# Substitutions in a minibinder against a bacterial four-helix bundle

A lone tryptophan marked one end of the binding site on this target, a bacterial four-helix bundle protein. From there the site ran along hydrophobic helical surfaces bordered by charged side chains. All structures and binding effects described here were computed, not measured.

Target sequence: MTSQIRRACVSIPANIAEGCGRDGNAELSRFLQIALGSATELEYHVLLARDLDMLTAKDHDWLNSQIDEITKMLISLIQKIRQS

Starting binder: MKKKKSDKELIKFLKEVIELIKEMVFIIIAQFLSPKEIDEFIEDVLKTKGDKDSEESKKRMKKLFSSFANLKVKPSKELQKKAKKLKKKAKKQ

Predicted starting complex, target first:
């Protein structure tokens, strides 16, 4: 469970970095969408970890709030790239 | 005997990764937003109306965006290297 949380969480910045290393806004947008998928995966693992008593409610609520914030940031960024 | 606590190392690790994510996104999105759009973006993301902690976070984000508004940069190679290093660390665990 914790390794799944760690992997999903680090995939977010790894995919952002991969997009930044490529040429053009289309590739950046593509890897940002992959990063968004990793954020959704992380949200699922965090919820499951709370239900299995592997995370306290306080830590789950903090993580879920952070994931929601990141998700909104990524969605807004992807939308702006597509409009530019 | 470990009872009723989250893995402290896991939480510390996640805090580091989350801060890196936010830094990378702010650097990138500053290249695509006008000053007015930056204000809207911050408000939409942080839900800063009426929340004390959100208001402080809003002020910090606005300061960071102002610092990046005049720059045309990708996230630094140092940030990109950190992201790849953290990914490898997570895969080994």
């Amino acid at each position: 469970m914790t390794s799944q949380i760690r992997r999903a969480c680090v995939s977010i910045p790894a995919n952002i970095a991969e997009g930044c290393g490529r040429d053009g806004n289309a590739e950046l947008s593509r890897f940002l969408q992959i990063a968004l998928g990793s954020a959704t995966e992380l949200e699922y693992h965090v919820l499951l970890a709370r239900d299995l008593d592997m995370l306290t409610a306080k830590d789950h609520d903090w993580l879920n709030s952070q994931i929601d914030e990141i998700t909104k940031m990524l969605i807004s960024l992807i939308q702006k790239i597509r409009q530019s | 005997m470990k009872k009723k606590k989250s893995d402290k190392e896991l939480i510390k690790f996640l805090k580091e990764v989350i801060e890196l994510i936010k830094e990378m996104v702010f650097i990138i999105i500053a290249q695509f937003l006008s000053p007015k759009e930056i204000d809207e973006f911050i408000e939409d993301v942080l839900k800063t109306k009426g929340d004390k902690d959100s208001e402080e976070s809003k002020k910090r984000m606005k300061k960071l965006f102002s610092s990046f508004a005049n720059l045309k940069v990708k996230p630094s190679k140092e940030l990109q290297k950190k992201a790849k290093k953290l990914k490898k660390k997570a895969k080994k665990q």

The 93-residue binder laid its long first helix across the site, from the target's Trp62 past Pro13 to Cys20, while its second helix ran beside the target's Met73 and Lys80. Each variant was compared with the baseline, the best design up to that point. Substitutions always refer to the binder.

## Proline in place of Lys47, alanine in place of Lys91

Neither lysine, in the second and fourth helices respectively, touched the target steadily. Predicted affinity showed no real departure from the baseline. The replacements made no steady contact either, which probably explained the indifference.

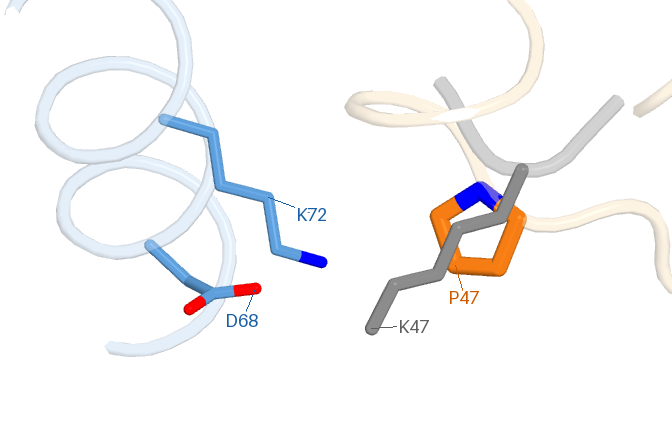
Proline in place of Lys47 near the target's Asp68 and Lys72, with the old side chain gray, the new one orange and target residues blue. These views use one predicted model apiece and draw its polar contacts as dashes; only those that persist from model to model count as bonds in the text.

## Tyrosine in place of Asp7, isoleucine in place of Val25, glutamine in place of Glu37

In the first helix, Asp7 grazed the target's Thr2 and Arg6, and Val25 rested on its Met73. In the second, Glu37 formed a salt bridge with the target's Lys80.

After these substitutions the binder was predicted to bind tighter, and all three entered the baseline. Tyr7 met the target's Met54, the larger Ile25 added Leu74, and Gln37 hydrogen-bonded to Ser84 and the Lys80 backbone. Fuller packing and new hydrogen bonds may both have helped.

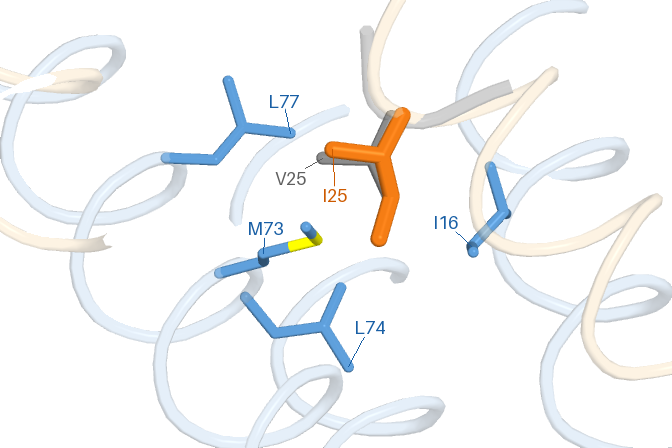
Isoleucine in place of Val25, with the target's Ile16, Met73, Leu74 and Leu77.

## Arginine in place of Lys15, tyrosine in place of Thr48

Lys15 lay against the target's Trp62, and Thr48 against its Lys72. Binding was expected to stay level with the baseline. Both replacements kept the same partners, so their extra bulk apparently bought little.

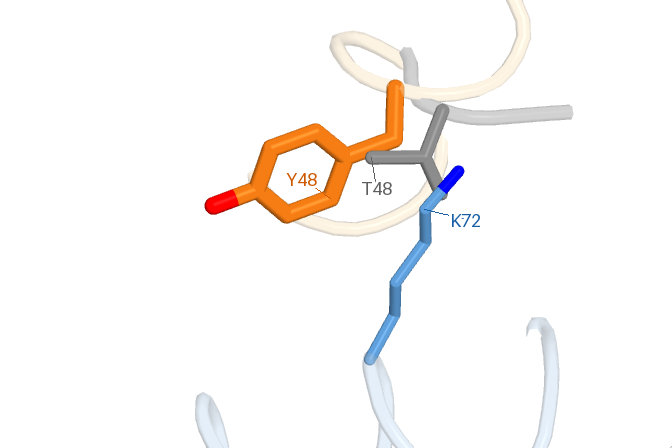
Tyrosine in place of Thr48 beside the target's Lys72.

## Tyrosine in place of Ile18, glutamate in place of Ile25, arginine in place of Thr48

Ile18 contacted the target's Trp62, Gln66 and Ile70, Ile25 its Met73 and Leu74, and Thr48 its Lys72. The set amounted to a predicted loss for binding. Tyr18 let go of Trp62, Glu25 of Leu74, and Arg48 of the target altogether. A carboxylate facing hydrophobic side chains was one plausible cost.

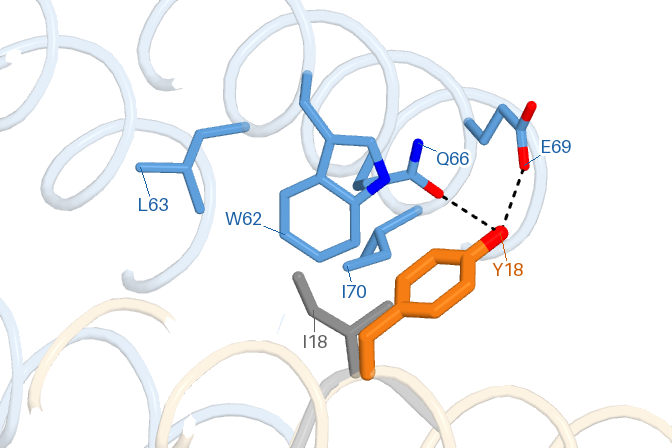
Tyrosine in place of Ile18, with the target's Trp62, Gln66 and Ile70.

## Alanine in place of Ile18, asparagine in place of Gln37

Ile18 sat against the target's Trp62, Gln66 and Ile70, while Gln37 hydrogen-bonded to its Lys80 and Ser84. The computed verdict was unfavorable. Ala18 only brushed Gln66 and Ile70, and Asn37 held no steady contact. Both were probably too short for the gaps they faced.

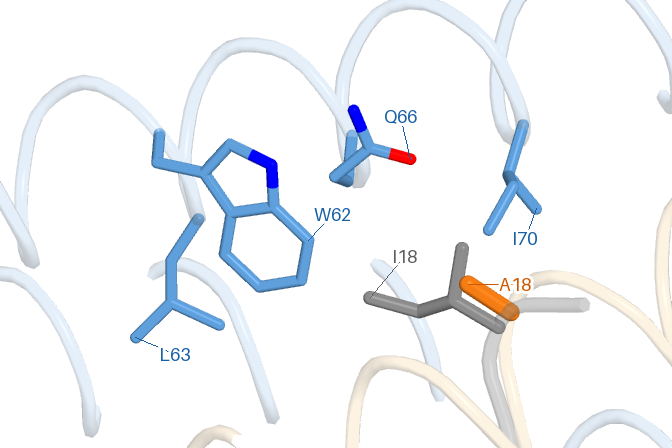
Alanine in place of Ile18, with the target's Trp62, Leu63, Gln66 and Ile70.

## Methionine in place of Ile11, tyrosine in place of Phe26

Ile11 touched the target's Asp59, and Phe26 its Met73. Modelled affinity hardly moved, and the baseline stood. Tyr26 stayed on Met73, and the flexible Met11 also reached Trp62 and Leu63. Added contacts evidently did not guarantee a gain.

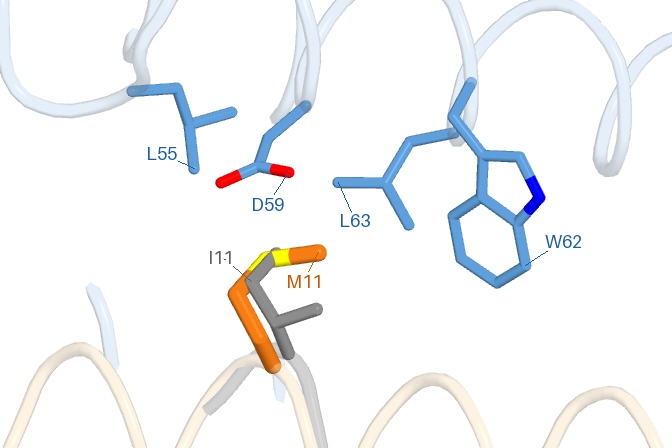
Methionine in place of Ile11, with the target's Asp59, Trp62 and Leu63.

## Phenylalanine in place of Lys49, threonine in place of Gln80

Lys49, in a loop, skimmed the target's Glu69. Gln80, in the fourth helix, leaned on the target's Ala17 and hydrogen-bonded to its backbone.

This variant was predicted to bind tighter and became the baseline. Phe49 settled against the target's Lys72, perhaps helped by the way an aromatic ring can cover a lysine's hydrocarbon stem. Thr80 kept Ala17 without the hydrogen bond, and the binder's Glu40 gained a salt bridge to the target's Lys80.

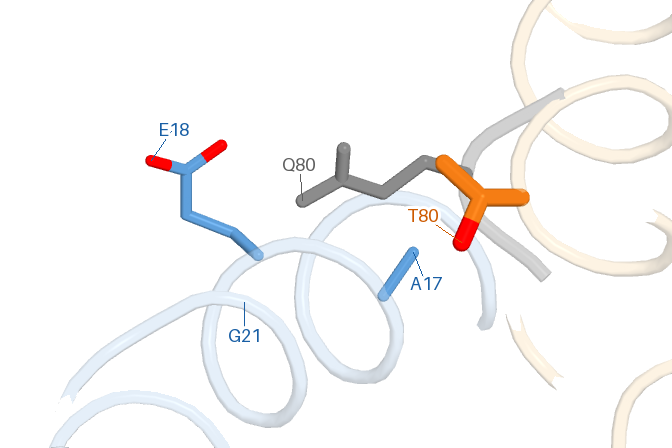
Threonine in place of Gln80, with the target's Ala17, Glu18 and Gly21.

## Glutamate in place of Lys3, glycine in place of Ser57, glutamine in place of Ala83

Lys3 had no steady partner, Ser57 in the third helix hydrogen-bonded to the target's Glu69, and Ala83 touched its Pro13. Binding was expected to decrease. Glu3 and Gly57 held no contact, while Gln83 spread onto the target's Ala14 and Ala17. The missing hydrogen bond, glycine's poor helix propensity or crowding at position 83 could each have contributed.

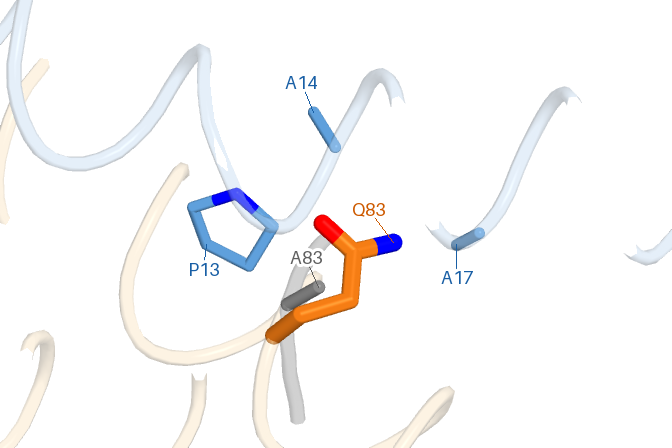
Glutamine in place of Ala83, with the target's Pro13, Ala14 and Ala17.

## Glutamate in place of Leu10, methionine in place of Ala83

Leu10 lay on the target's Thr2 and Arg6, and Ala83 on its Pro13. The pair came out as a predicted loss, although Glu10 added a salt bridge to Arg6 and Met83 reached Ala14. Elsewhere, the binder's Tyr7, Ser57 and Arg60 each lost a hydrogen bond, suggesting that the fit had shifted.

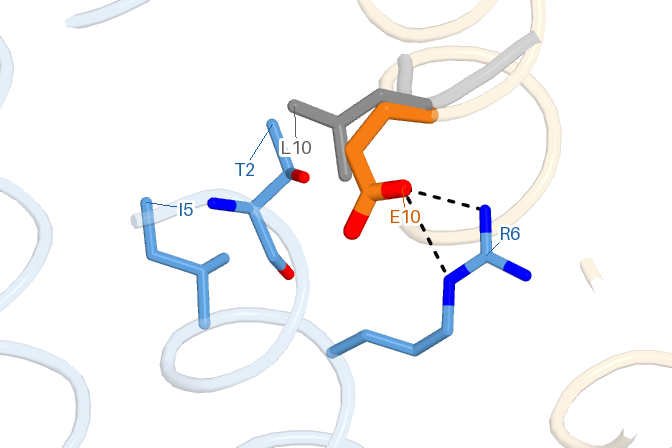
Glutamate in place of Leu10, with the target's Thr2, Ile5 and Arg6.

## Aspartate in place of Glu40, leucine in place of Phe41, glutamine in place of Asp44

Glu40 and Asp44 both formed salt bridges with the target's Lys80, and Phe41 covered its Met73, Ser76 and Leu77. The computed verdict was strongly unfavorable.

Both bridges vanished: the shorter Asp40 scarcely reached Lys80, and neutral Gln44 hydrogen-bonded to the target's Gln79 instead. Leu41 touched Ser76 and Lys80 but left Met73 and Leu77. Losing charge pairing and hydrophobic cover together probably explained the size of the drop.

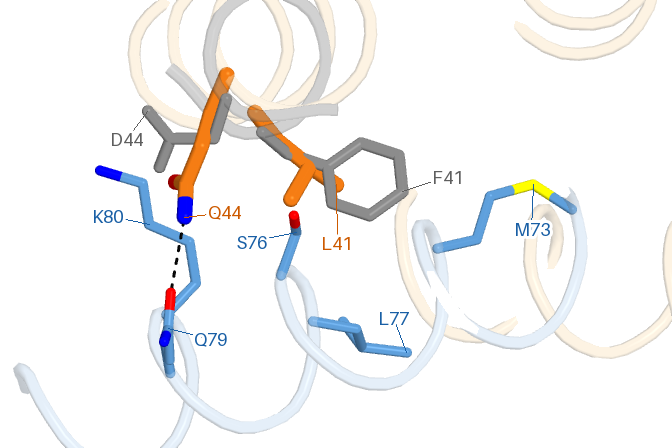
Leucine in place of Phe41 and glutamine in place of Asp44, with the target's Met73, Ser76, Leu77, Gln79 and Lys80.

## Arginine in place of Lys3 and of Ser6, glycine in place of Ala90

Lys3 had no steady partner, Ser6 grazed the target's Arg6, and Ala90 touched that arginine and Val10. Predicted affinity was essentially unchanged. Neither new arginine engaged the target, and Gly90 made only a glancing contact, so these peripheral positions seemed to carry little.

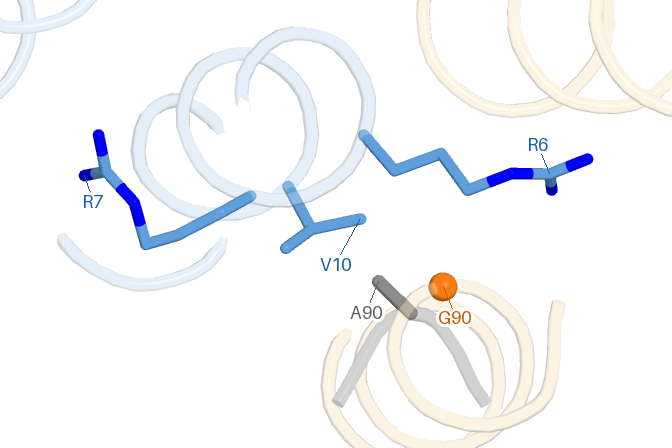
Glycine in place of Ala90, with the target's Arg6, Arg7 and Val10.

## Histidine in place of Tyr7, glutamate in place of Arg60

In this baseline, Tyr7 contacted the target's Leu55 and Asp59 and hydrogen-bonded to Asp59 and the Thr56 backbone. Arg60 hydrogen-bonded to the target's Ser65 and paired with its Glu69.

The substituted binder was predicted to bind more loosely. His7 kept only Leu55, and Glu60 lost both partners. Histidine probably lacked the reach, and glutamate brought a like charge toward Glu69.

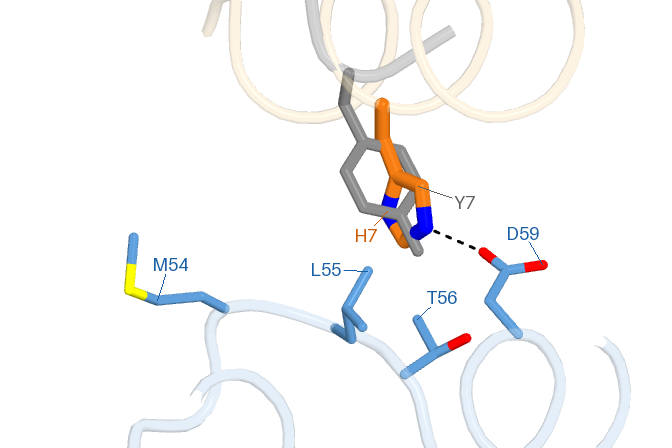
Histidine in place of Tyr7, with the target's Leu55, Thr56 and Asp59.

## Leucine in place of Ile28, tyrosine in place of Met61 and of Phe65

Ile28 contacted the target's Cys20, Leu28 and Leu77. In the third helix, Met61 and Phe65 both rested on its Met73, with Met61 also touching Glu69.

Binding was expected to fall below the baseline. The new leucine kept all three partners, but both tyrosines left Met73, although Tyr61 hydrogen-bonded to Glu69. Uncovering that methionine was a likely cost.

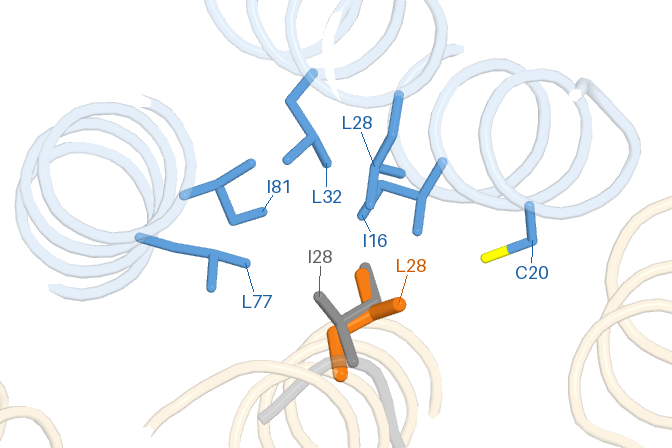
Leucine in place of Ile28, with the target's Cys20, Leu28 and Leu77.

## Methionine in place of Ile11, alanine in place of Ile28, threonine in place of Gly50

Ile11 touched the target's Asp59, Ile28 its Cys20, Leu28 and Leu77, and the loop residue Gly50 nothing steadily. The set was a predicted gain for binding and was carried forward.

Met11 again added the target's Trp62 and Leu63, Thr50 found no partner, and Ala28 largely withdrew. The binder's Gln31 now hydrogen-bonded to the Cys20 backbone, and its Phe32 gained Cys20 and Ile81. Alanine may have let these neighbors settle closer. Met11 had brought no gain when paired with Tyr26, but no substitution here was tested alone.

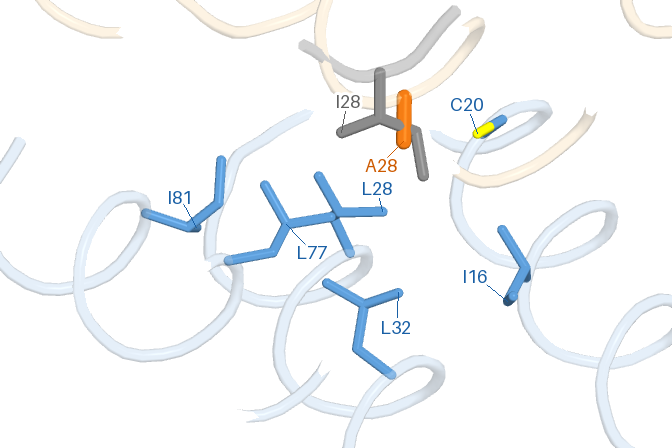
Alanine in place of Ile28, with the target's Cys20, Leu28, Leu77 and Ile81.

## Valine in place of Leu10, proline in place of Met11, glutamine in place of Arg60

Leu10 touched the target's Thr2 and Arg6, Met11 its Asp59, Trp62 and Leu63, and Arg60 its Ser65 and Glu69. The computed verdict was heavily unfavorable. Val10 and Pro11 held no steady contact, and Gln60 could not form the salt bridge. Proline, which lacks a backbone amide hydrogen, may also have distorted the first helix.

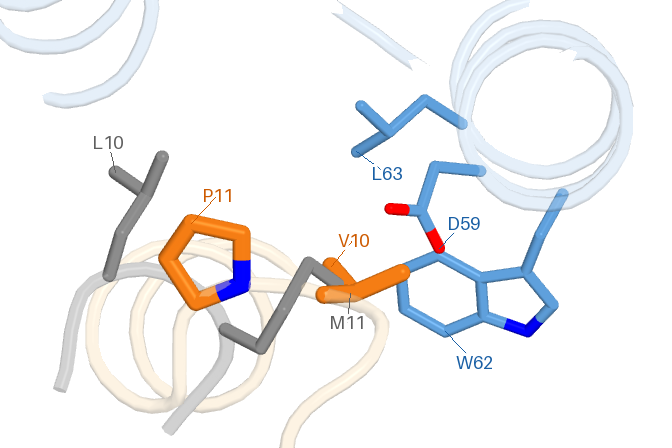
Valine in place of Leu10 and proline in place of Met11 near the target's Asp59, Trp62 and Leu63, with the old binder overlaid on the new pose.

## Leucine in place of Phe13, threonine in place of Ile21, leucine in place of Met24

Phe13 touched the target's Arg6, Ile21 its Ile12, Pro13 and Ile70, and Met24 its Pro13, Ile16 and Ala17. Predicted affinity stayed near the baseline, which was retained. Leu13 added the target's Cys9 and Val10, Thr21 lost Pro13, and Leu24 kept every partner. Small gains and losses may have cancelled.

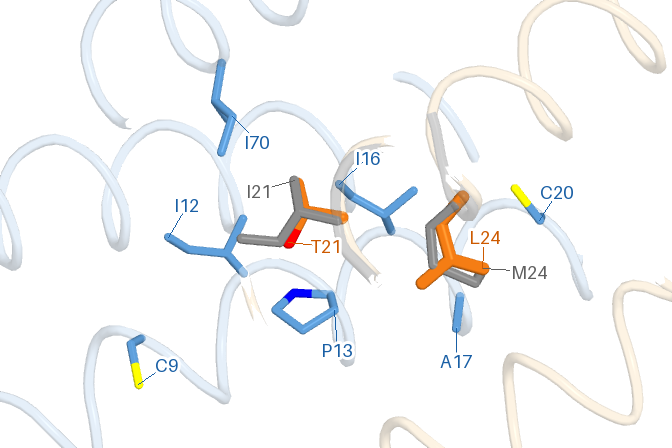
Threonine in place of Ile21 and leucine in place of Met24, with the target's Ile12, Pro13, Ile16, Ala17 and Ile70.

## Phenylalanine in place of Leu14, aspartate in place of Glu40, asparagine in place of Ser57

Leu14 nestled among the target's Ile5, Cys9 and Leu63. Glu40 paired with its Lys80, and Ser57 hydrogen-bonded to its Glu69.

This binder was predicted to bind far more loosely. Phe14 kept the same partners, though possibly with crowding. Asp40 touched Lys80 without a salt bridge, and Asn57 lost the hydrogen bond. For a second time, aspartate looked too short for position 40.

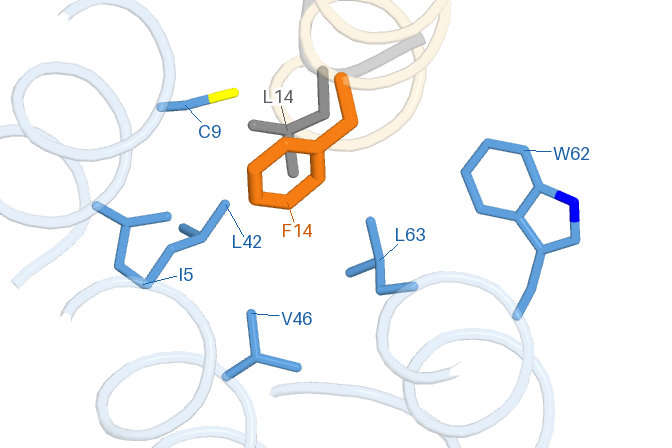
Phenylalanine in place of Leu14, with the target's Ile5, Cys9 and Leu63.

## Leucine in place of Phe13, tyrosine in place of Thr48

Phe13 lay on the target's Arg6, while Thr48 touched its Lys72 and made a backbone hydrogen bond with it. Binding was expected to decrease. Leu13 added the target's Cys9, and Tyr48 added Ile75 but lost the hydrogen bond. Each substitution had appeared earlier in a neutral variant, so the contacts did not clearly explain the decline.

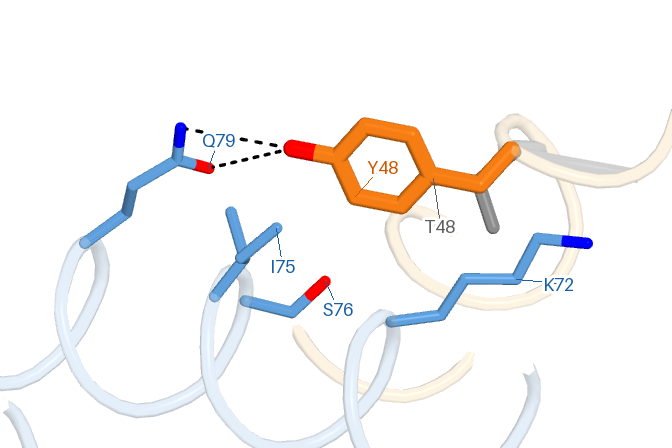
Tyrosine in place of Thr48, with the target's Lys72, Ile75, Ser76 and Gln79.

## Methionine in place of Leu10, lysine in place of Ile25 and of Arg60

Leu10 contacted the target's Thr2 and Arg6, Ile25 its Met73 and Leu74, and Arg60 its Ser65 and Glu69. Together these substitutions were a large predicted loss. Met10 gave up Arg6, Lys25 gave up Leu74, and Lys60 held neither partner. Position 25 seemed to suit neither charge, and lysine apparently could not replace arginine's forked hydrogen-bonding group.

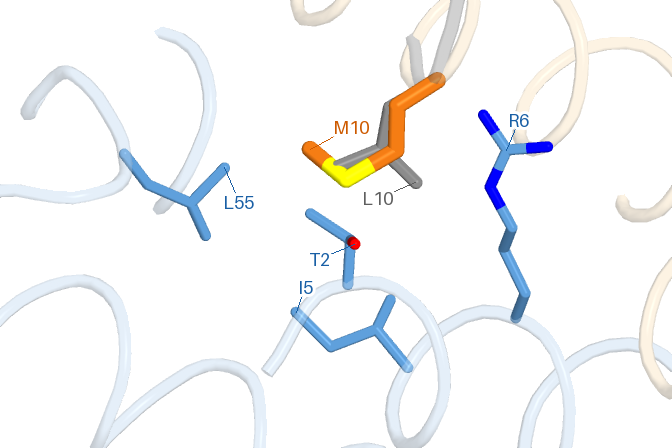
Methionine in place of Leu10, with the target's Thr2, Ile5 and Arg6.

## The resulting design and what the target favored

The best design combined Tyr7, Met11, Ile25, Ala28, Gln37, Phe49, Thr50 and Thr80. It was predicted to bind far better than the starting binder, with a confidently modelled interface.

Final binder: MKKKKSYKELMKFLKEVIELIKEMIFIAIAQFLSPKQIDEFIEDVLKTFTDKDSEESKKRMKKLFSSFANLKVKPSKELTKKAKKLKKKAKKQ

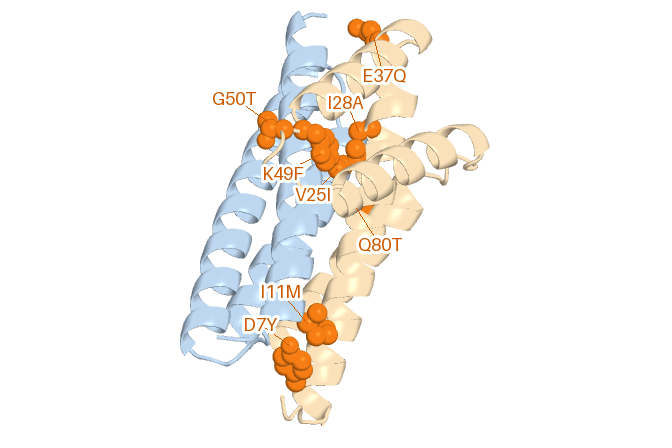
The final complex, with the target pale blue, the binder pale orange and side chains that differ from the start as orange spheres.

Because substitutions always came in groups, preferences at single positions remained inferences. The predictions favored a hydrophobic face on the binder's first helix: leucines at 10 and 14, isoleucine at 18 against the target's Trp62, and isoleucine at 25 against its Met73 and Leu74. The binder's Phe41, Met61 and Phe65 completed the cover over Met73, while a small residue at 28 accompanied closer contact around the target's Cys20.

Around that core, the predictions favored polar side chains with the right reach. The binder's Tyr7 served the target's Thr56 and Asp59, Ser57 and Arg60 served Glu69, Gln37 reached Ser84, and Glu40 and Asp44 paired with Lys80.

They argued against charge at binder position 25, shorter side chains at 18, 37 and 40, extra bulk at 83, proline at 11, and the replacements tried for Leu10 and Arg60.